Biochemist: What surface does this nanobody cover on its target, a HicB family antitoxin from Cytophagales?

Structural biologist: A patch of strands with hydrophobic and aromatic side chains, bordered by a helix and partly acidic loops. The structures are models, so every effect on binding is a prediction, not a measurement.

Biochemist: The target sequence is MEKPRLYKIIITRDPDEGFYVAEIPTLSPCITYGETLSEALKMAKEAIEGVIESRLENGYPIPDDNEMLQQQQTQFETIITIDRNSADYHSIAV

The starting nanobody is DVQLQASGGGSVQAGGSLRLSCVASQNPYVLNLAGWYRQVPGSQRERVALIDFARPKSAGSVEGRFTISRDNAKNSIYLQMNNLKPEDSAVYYCRAIAGNGYWGQGTQVTVSS

A model of the two together, with the target as the first chain:
């Protein structure tokens, strides 16, 4: 029975550009960016799907983070900007 | 560790075209998130175009005149610059953003009227 493949995504804000870099270490190199956190996560999903497709086409193994993440509580790390209108952050979809 | 070699600059008359190349040494994957920047003396570097794994060919930049692309077989990214204008004159740099970030040495582009 096939299980969904889980992947840890590391989001880092680029200090020079201010955009969000998304890296997937288990599929290294699998990396993209978004101007917003939401865009970076969307692009990360597309990058993961592209790497998996390429590995399938070439007969390469497809590693995942299933064992690591099933042994641990799932966690999310994010960065938000707090300014004079801090209420804006509560409207961001998860 | 990683070295980026930018090339393809030169002098061209306004309306002309140039294609810049950037080759990464040693690590074929560093250009999976990368881009082109430009700088005139006395100004900050300006982003021209980015390319990543999910968007292997970005939309045009600089009024639709510049297009970034990647050739994985050559471990290279390119900047196709069309309809060049004198204000496009600058030193052009490639940057690999993955990991610690790496900059190329730069290549001079000079557009004369």
């Amino acid at each position: 029975m096939e299980k969904p493949r889980l992947y840890k995504i590391i989001i880092t804000r680029d200090p020079d550009e201010g955009f969000y870099v998304a890296e997937i270490p288990t599929l290294s190199p699998c990396i993209t960016y978004g101007e917003t956190l939401s865009e970076a996560l969307k692009m990360a999903k597309e990058a993961i799907e592209g790497v998996i497709e390429s590995r399938l086409e070439n007969g390469y193994p497809i590693p995942d983070d299933n064992e690591m993440l099933q042994q641990q509580q799932t966690q999310f790390e994010t960065i938000i900007t707090i300014d004079r209108n801090s209420a804006d952050y509560h409207s961001i979809a998860v | 560790d990683v070295q980026l070699q930018a090339s393809g600059g030169g002098s061209v008359q306004a309306g002309g075209s140039l294609r810049l190349s950037c080759v990464a040494s040693q690590n074929p994957y560093v250009l999976n998130l990368a881009g082109w920047y430009r700088q005139v003396p006395g100004s900050q570097r300006e982003r021209v175009a980015l390319i990543d794994f999910a968007r292997p060919k970005s939309a045009g930049s600089v009024e639709g005149r510049f297009t970034i692309s990647r050739d994985n077989a050559k471990n290279s990214i390119y900047l196709q610059m069309n309809n060049l204008k004198p204000e496009d004159s600058a030193v052009y740099y490639c940057r690999a953003i993955a990991g610690n970030g790496y900059w190329g040495q730069g290549t001079q582009v000079t557009v004369s009227s």

Numbering is sequential along each chain, with no antibody scheme. Is F53T with A54V and A98N deleterious to binding?

Structural biologist: No, it is predicted to be highly advantageous, and becomes the running best. In CDR2, Phe53 lay against the target's Ala47, Gly50 and Val51. The smaller Thr53 touches target Cys30 and Ala47 and hydrogen-bonds to the Ile31 backbone through both its main chain and its hydroxyl. Val54 adds helix residue Met43 to alanine's contacts, and Asn98 in CDR3 packs against target Ile31, which alanine only grazed. Securing the strand edge plausibly helps, though no mutation is isolated.

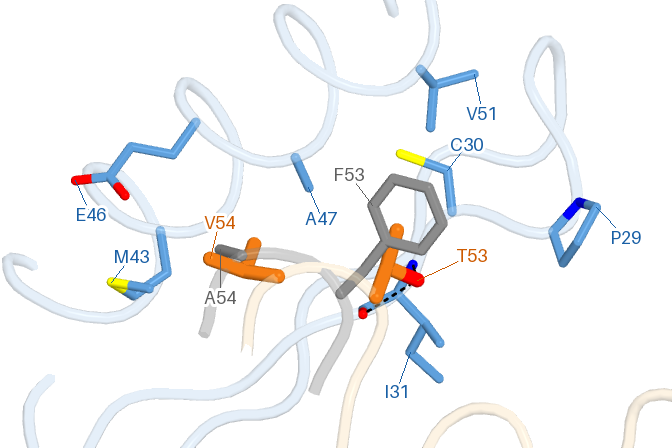
F53T and A54V near target Cys30, Ile31, Met43 and Ala47, with old side chains gray, new ones orange and target residues blue. Only one of the repeated predictions is pictured each time, with dashes for its possible hydrogen bonds; some don't hold up in repeat predictions, and the text doesn't count them.

Biochemist: Would L33V, D52A and T53H be a step backward?

Structural biologist: Yes, predicted binding worsens sharply, and no reliable complex emerges. In the running best, CDR1's Leu33 covers target Val21, Ile31 and Tyr33, while Asp52 hydrogen-bonds to target Thr32. Shortening both and replacing Thr53's hydroxyl with a ring may remove too much support.

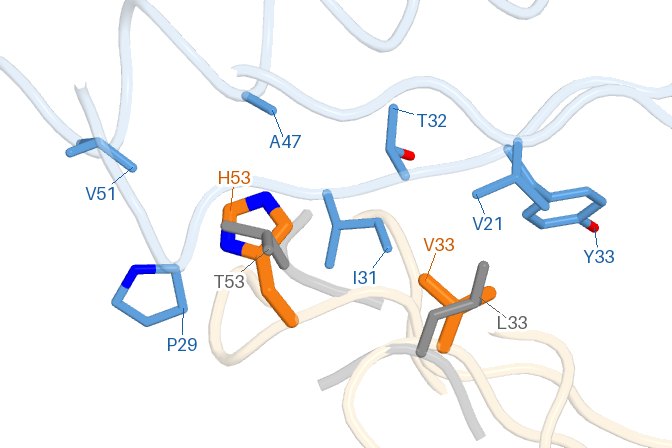
T53H and L33V beside target Val21, Ile31, Thr32 and Tyr33.

Biochemist: Is the Y29N, L33F variant worse than the running best?

Structural biologist: No, it is predicted to be better, and both mutations carry forward. Asn29 gives up tyrosine's packing on target Pro29. Phe33 keeps leucine's contacts with target Val21, Ile31 and Tyr33 and also reaches Phe19. The broader ring probably covers this hydrophobic patch more fully, although the mutations come as a pair.

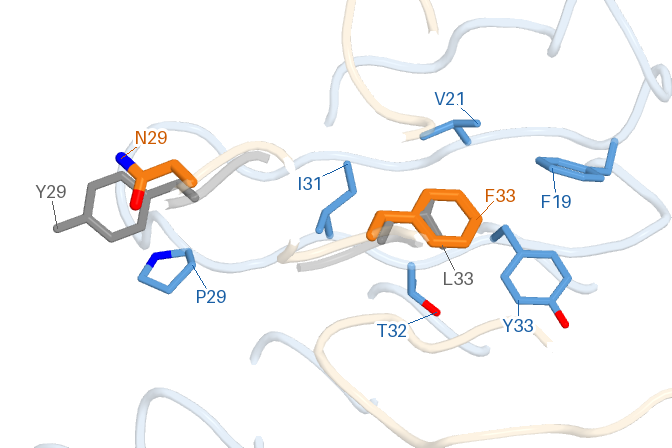
L33F and Y29N with target Phe19, Val21, Pro29, Ile31 and Tyr33.

Biochemist: Does T53V with N98M outperform the running best?

Structural biologist: No, it underperforms in the prediction. Val53 keeps the main-chain bond to target Ile31 but loses the side-chain bond and the packing on Pro29 and Cys30. Met98 rests on Ile31 as asparagine did. Since valine is nearly threonine's shape, the missing hydroxyl is my suspect.

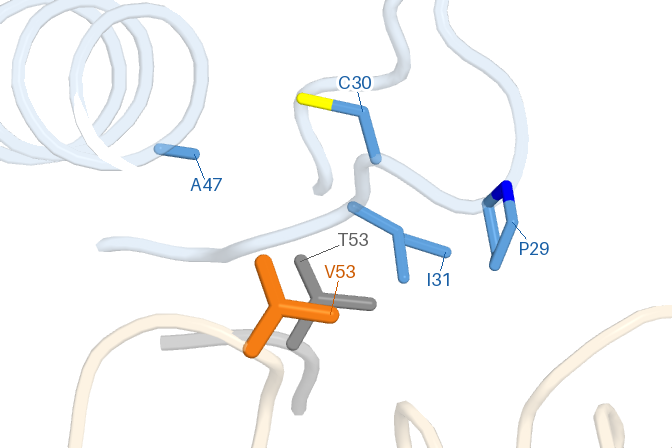
T53V beside target Pro29, Cys30 and Ile31.

Biochemist: What do F33G, T53M and V54T do to binding?

Structural biologist: They weaken it greatly in the model. Glycine leaves Phe33's patch almost bare, only brushing target Ile31. Met53 lacks threonine's side-chain bond, and Thr54 keeps target Met43 and Ala47 but loses Thr32. The binder's Asp52 bond to Thr32 and Arg95 salt bridge to Asp16 also disappear. Losing the ring probably costs much.

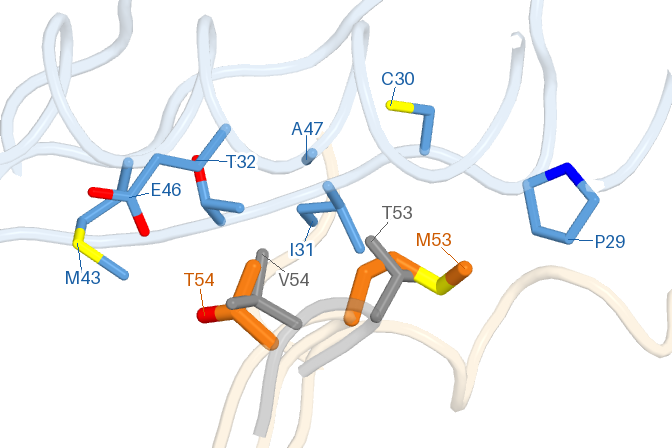
T53M and V54T near target Cys30, Ile31, Met43 and Ala47.

Biochemist: Is F33I with D52H harmful or helpful?

Structural biologist: Very harmful, the prediction suggests, with no dependable placement of the binder. Isoleucine is hydrophobic but lacks Phe33's flat face, and histidine may be too bulky where Asp52 bonds to target Thr32.

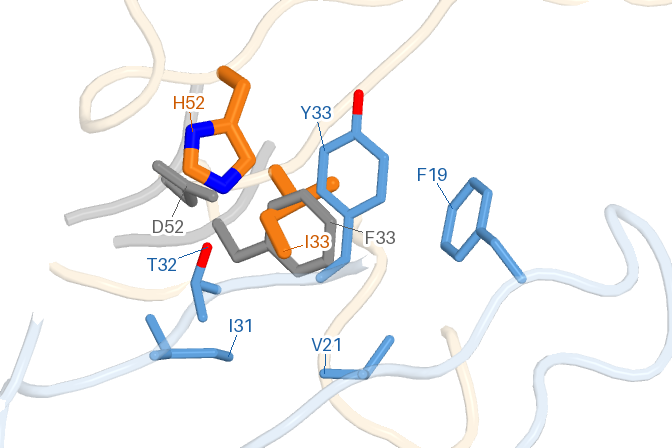
F33I and D52H with target Phe19, Val21, Thr32 and Tyr33.

Biochemist: Are F33Y, T53M and N98I deleterious?

Structural biologist: Yes, severely so by prediction, and the docking becomes uncertain. Tyrosine brings a hydroxyl to Phe33's largely nonpolar site, while methionine removes the hydroxyl that bonded to target Ile31. Isoleucine replaces Asn98 beside that same residue. Any of them could contribute.

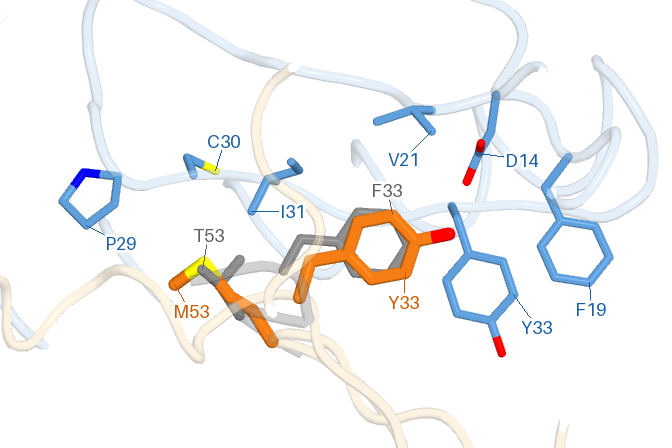
F33Y and T53M near target Phe19, Val21, Cys30 and Ile31.

Biochemist: Would N32L, F33Y and D52I set the binder back?

Structural biologist: Yes, a long way in the model, which finds no convincing pose. The binder's Asn32 packed on target Pro29, but I am more suspicious of the extra hydroxyl at 33 and of isoleucine, which cannot make Asp52's bond to target Thr32.

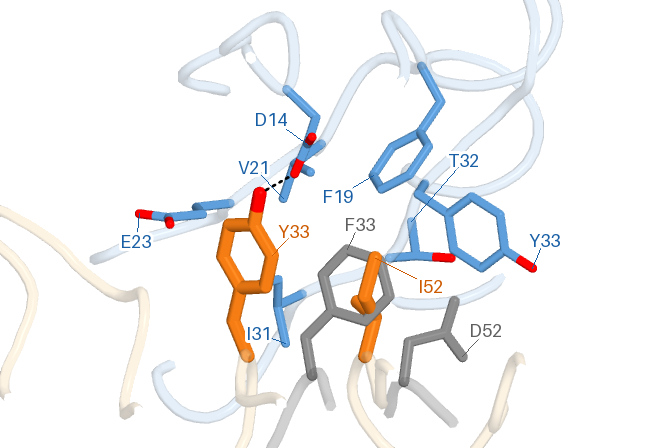
F33Y and D52I beside target Phe19, Val21, Thr32 and Tyr33.

Biochemist: Is the D52N, T53D, N98E design worse than the running best?

Structural biologist: Yes, it is predicted to be far worse, without a trustworthy complex. Asparagine could in principle preserve Asp52's hydrogen bond. But Thr53 and Asn98 both met target Ile31, and carboxylates may be costly to bury against its backbone and hydrophobic side chain.

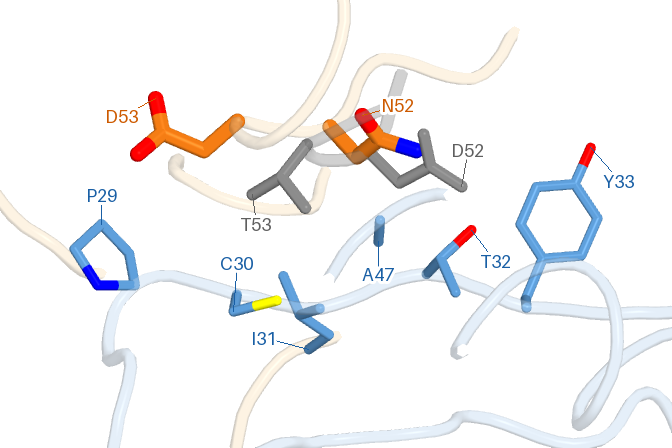
T53D and D52N with target Cys30, Ile31, Thr32 and Tyr33.

Biochemist: Does L50K with R55Y and I97R outperform the running best?

Structural biologist: No, it is expected to underperform badly, and its position is unresolved. Leu50 in CDR2 and Ile97 in CDR3 both packed on target Phe19, with Leu50 also on Tyr33, so charges replace hydrophobic partners for those rings. Tyrosine also replaces Arg55, which lay along target Met43.

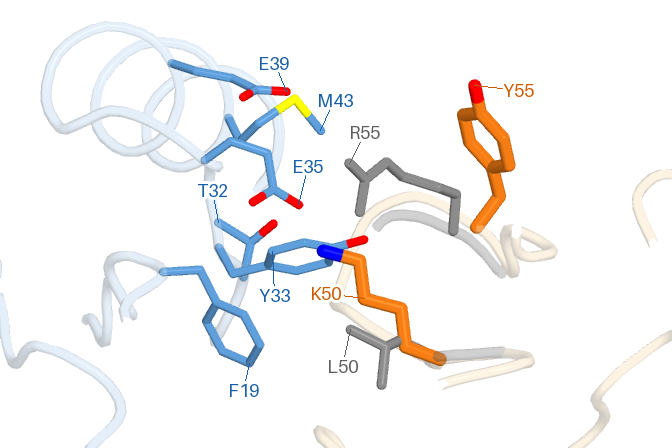
R55Y and L50K overlaid on the running best's pose, near target Phe19, Tyr33 and Met43.

Biochemist: What do F33Y, R95Y and N98I do?

Structural biologist: They sharply weaken predicted binding and leave no credible pose. Arg95 in CDR3 formed salt bridges with target Asp14 and Asp16, which neutral tyrosine cannot replace. The other two mutations also appeared together in an earlier poor design, so the blame stays unassigned.

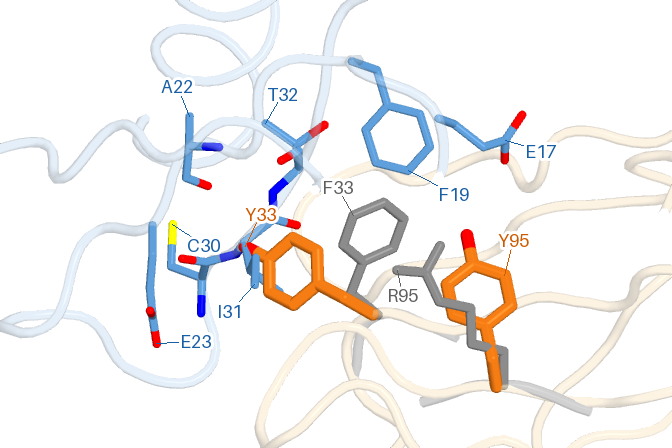
F33Y and R95Y overlaid on the running best's pose, with target Glu17, Phe19 and Ile31.

Biochemist: Are T53R, V54I and R95L harmful or helpful?

Structural biologist: Apparently very harmful, as the model cannot settle on a complex. Arginine may crowd the strand edge where Thr53 fitted, isoleucine adds bulk where Val54 met the target's helix, and leucine removes Arg95's charge from the acidic patch.

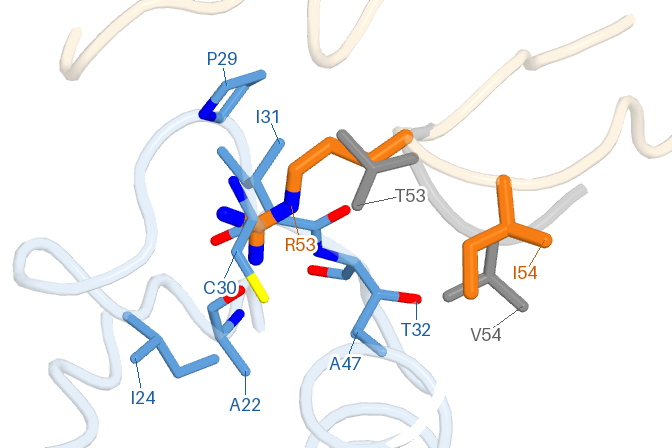
V54I and T53R overlaid on the running best's pose, near target Cys30, Ile31, Thr32 and Ala47.

Biochemist: Is the combination of R55S, K57E and I97L deleterious?

Structural biologist: Yes, strongly, according to the prediction. Ser55 loses arginine's contact with target Met43, and Glu57 loses lysine's light touch on target Tyr33. Leu97 still packs on Phe19. These modest losses hardly explain the drop, but removing two positive charges and adding a negative one near an acidic surface might.

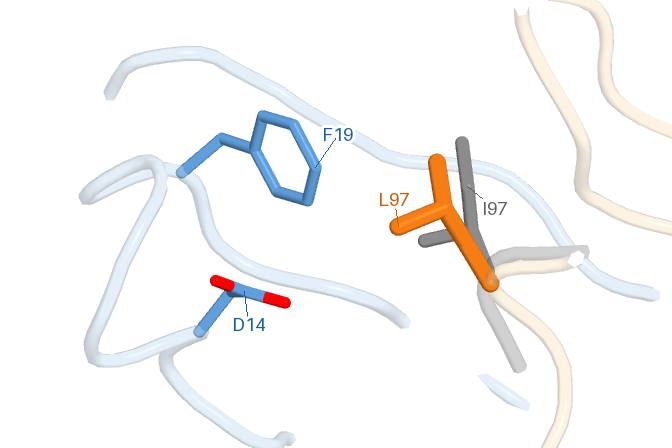
I97L beside target Asp14 and Phe19.

Biochemist: Would D52K, R95H and N98R be a step backward?

Structural biologist: Yes, a large predicted one, with no well-defined binding mode. Lysine puts a long cation where Asp52 bonded to target Thr32, mostly neutral histidine is a poor substitute for Arg95's salt bridges, and Arg98 brings charge toward target Ile31. Positive charge presumably needs an acidic partner within reach.

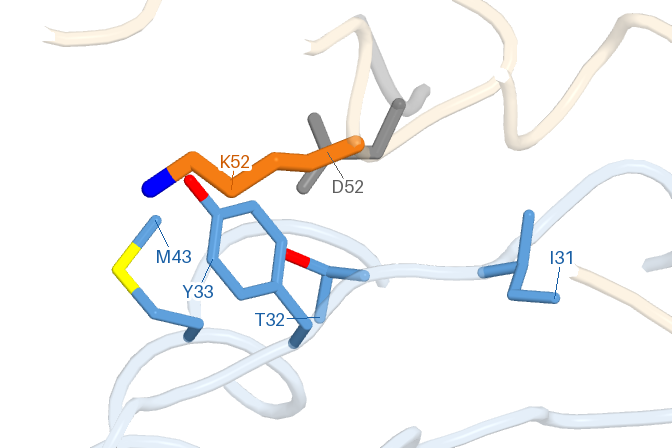
D52K overlaid on the running best's pose, with target Ile31, Thr32, Tyr33 and Met43.

Biochemist: Is the T53R, R95Y variant worse than the running best?

Structural biologist: Yes, much worse in the model. Neither new residue holds a consistent contact, so the bonds to the target's Ile31 backbone and the salt bridges to Asp14 and Asp16 are gone. Framework Tyr37 also lets go of target Glu17. A few new contacts elsewhere seem not to compensate.

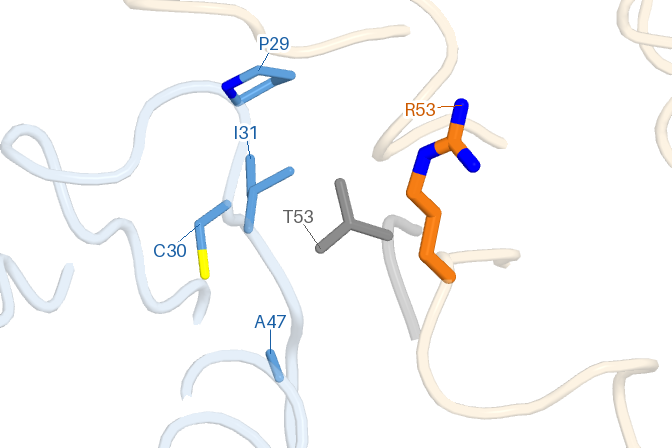
T53R near target Pro29, Cys30, Ile31 and Ala47.

Biochemist: Does L50D with R55E outperform the running best?

Structural biologist: No, its predicted binding is weaker. Asp50 gains a hydrogen bond to target Tyr33 but loses leucine's packing on Phe19, and Glu55 only skims Met43. Lost hydrophobic cover and repulsion from the target's glutamates may outweigh the new bond.

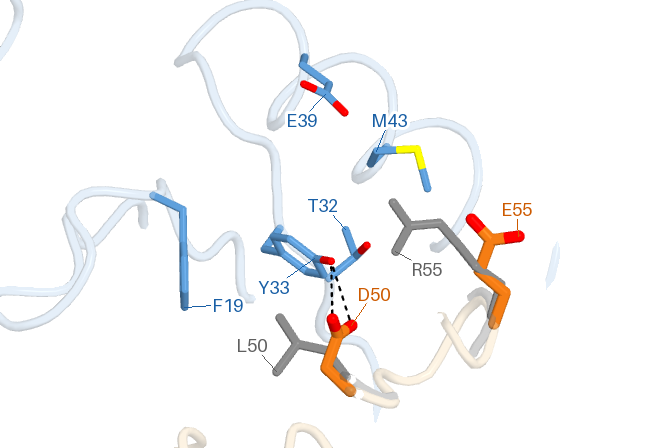
L50D and R55E with target Phe19, Tyr33, Glu39 and Met43.

Biochemist: What do L50E, R95V and N98Y do to binding?

Structural biologist: They are predicted to weaken it greatly, and no reliable arrangement appears. Glutamate puts charge where Leu50 met the target's aromatic rings, valine cannot pair with Asp14 or Asp16, and tyrosine adds bulk beside target Ile31. Their shares cannot be separated.

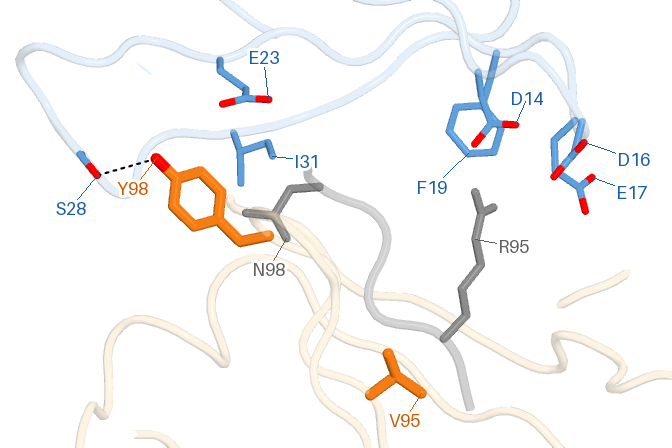
N98Y and R95V near target Asp14, Asp16, Phe19 and Ile31.

Biochemist: Are N32A, K57R and G101T harmful or helpful?

Structural biologist: Helpful, the prediction indicates, and this becomes the running best. Lys57 only grazed target Tyr33. Arg57 packs against it, hydrogen-bonds to its side chain and backbone, and forms a salt bridge with target Glu39. The binder's Arg55 trades Met43 for a salt bridge to Glu46. Ala32 touches target Pro29 more lightly than asparagine did, and Thr101 just brushes Asp16, where glycine had no steady contact. Arginine's broad, hydrogen-bonding tip is the likeliest source of the gain, though it is not tested alone.

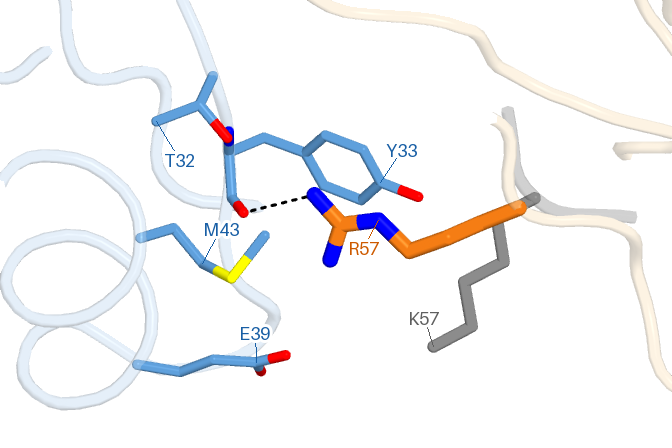
K57R with target Thr32, Tyr33, Glu39 and Met43.

Biochemist: Which design is best overall?

Structural biologist: That one, with a confidently modelled interface and far better predicted binding than the start. It carries Y29N, N32A, L33F, F53T, A54V, K57R, A98N and G101T.

Its sequence is DVQLQASGGGSVQAGGSLRLSCVASQNPNVLAFAGWYRQVPGSQRERVALIDTVRPRSAGSVEGRFTISRDNAKNSIYLQMNNLKPEDSAVYYCRAINGNTYWGQGTQVTVSS

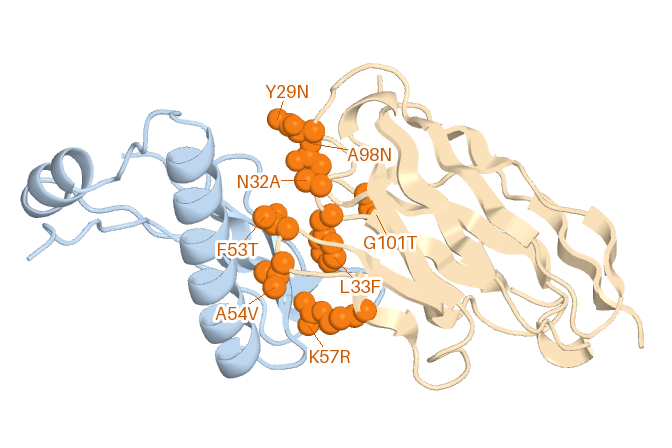
The whole final complex, with the target pale blue, the binder pale orange and side chains that differ from the start as orange spheres.

Biochemist: So what does this target want from a binder?

Structural biologist: The predictions favor a hydrophobic center. The binder's Phe33 covers target Phe19, Val21, Ile31 and Tyr33, supported by Leu50 and Ile97, while Val54 rests on the helix. Along the strand they favor short polar side chains, with Asp52 bonding to target Thr32 and Thr53 to the Ile31 backbone.

Around the rim they favor arginines facing acids: binder Arg95 with target Asp14 and Asp16, Arg57 with Glu39, Arg55 with Glu46, and framework Arg47 with Glu17 and Glu35. Framework Tyr37 also bonds to Glu17.

They argue against small residues or tyrosine at binder position 33, replacing Asp52 or Arg95, bulk or a missing hydroxyl at 53, charge at 50, and acids at 55 or 57. Since every design changes several residues, these preferences remain inferences from combinations.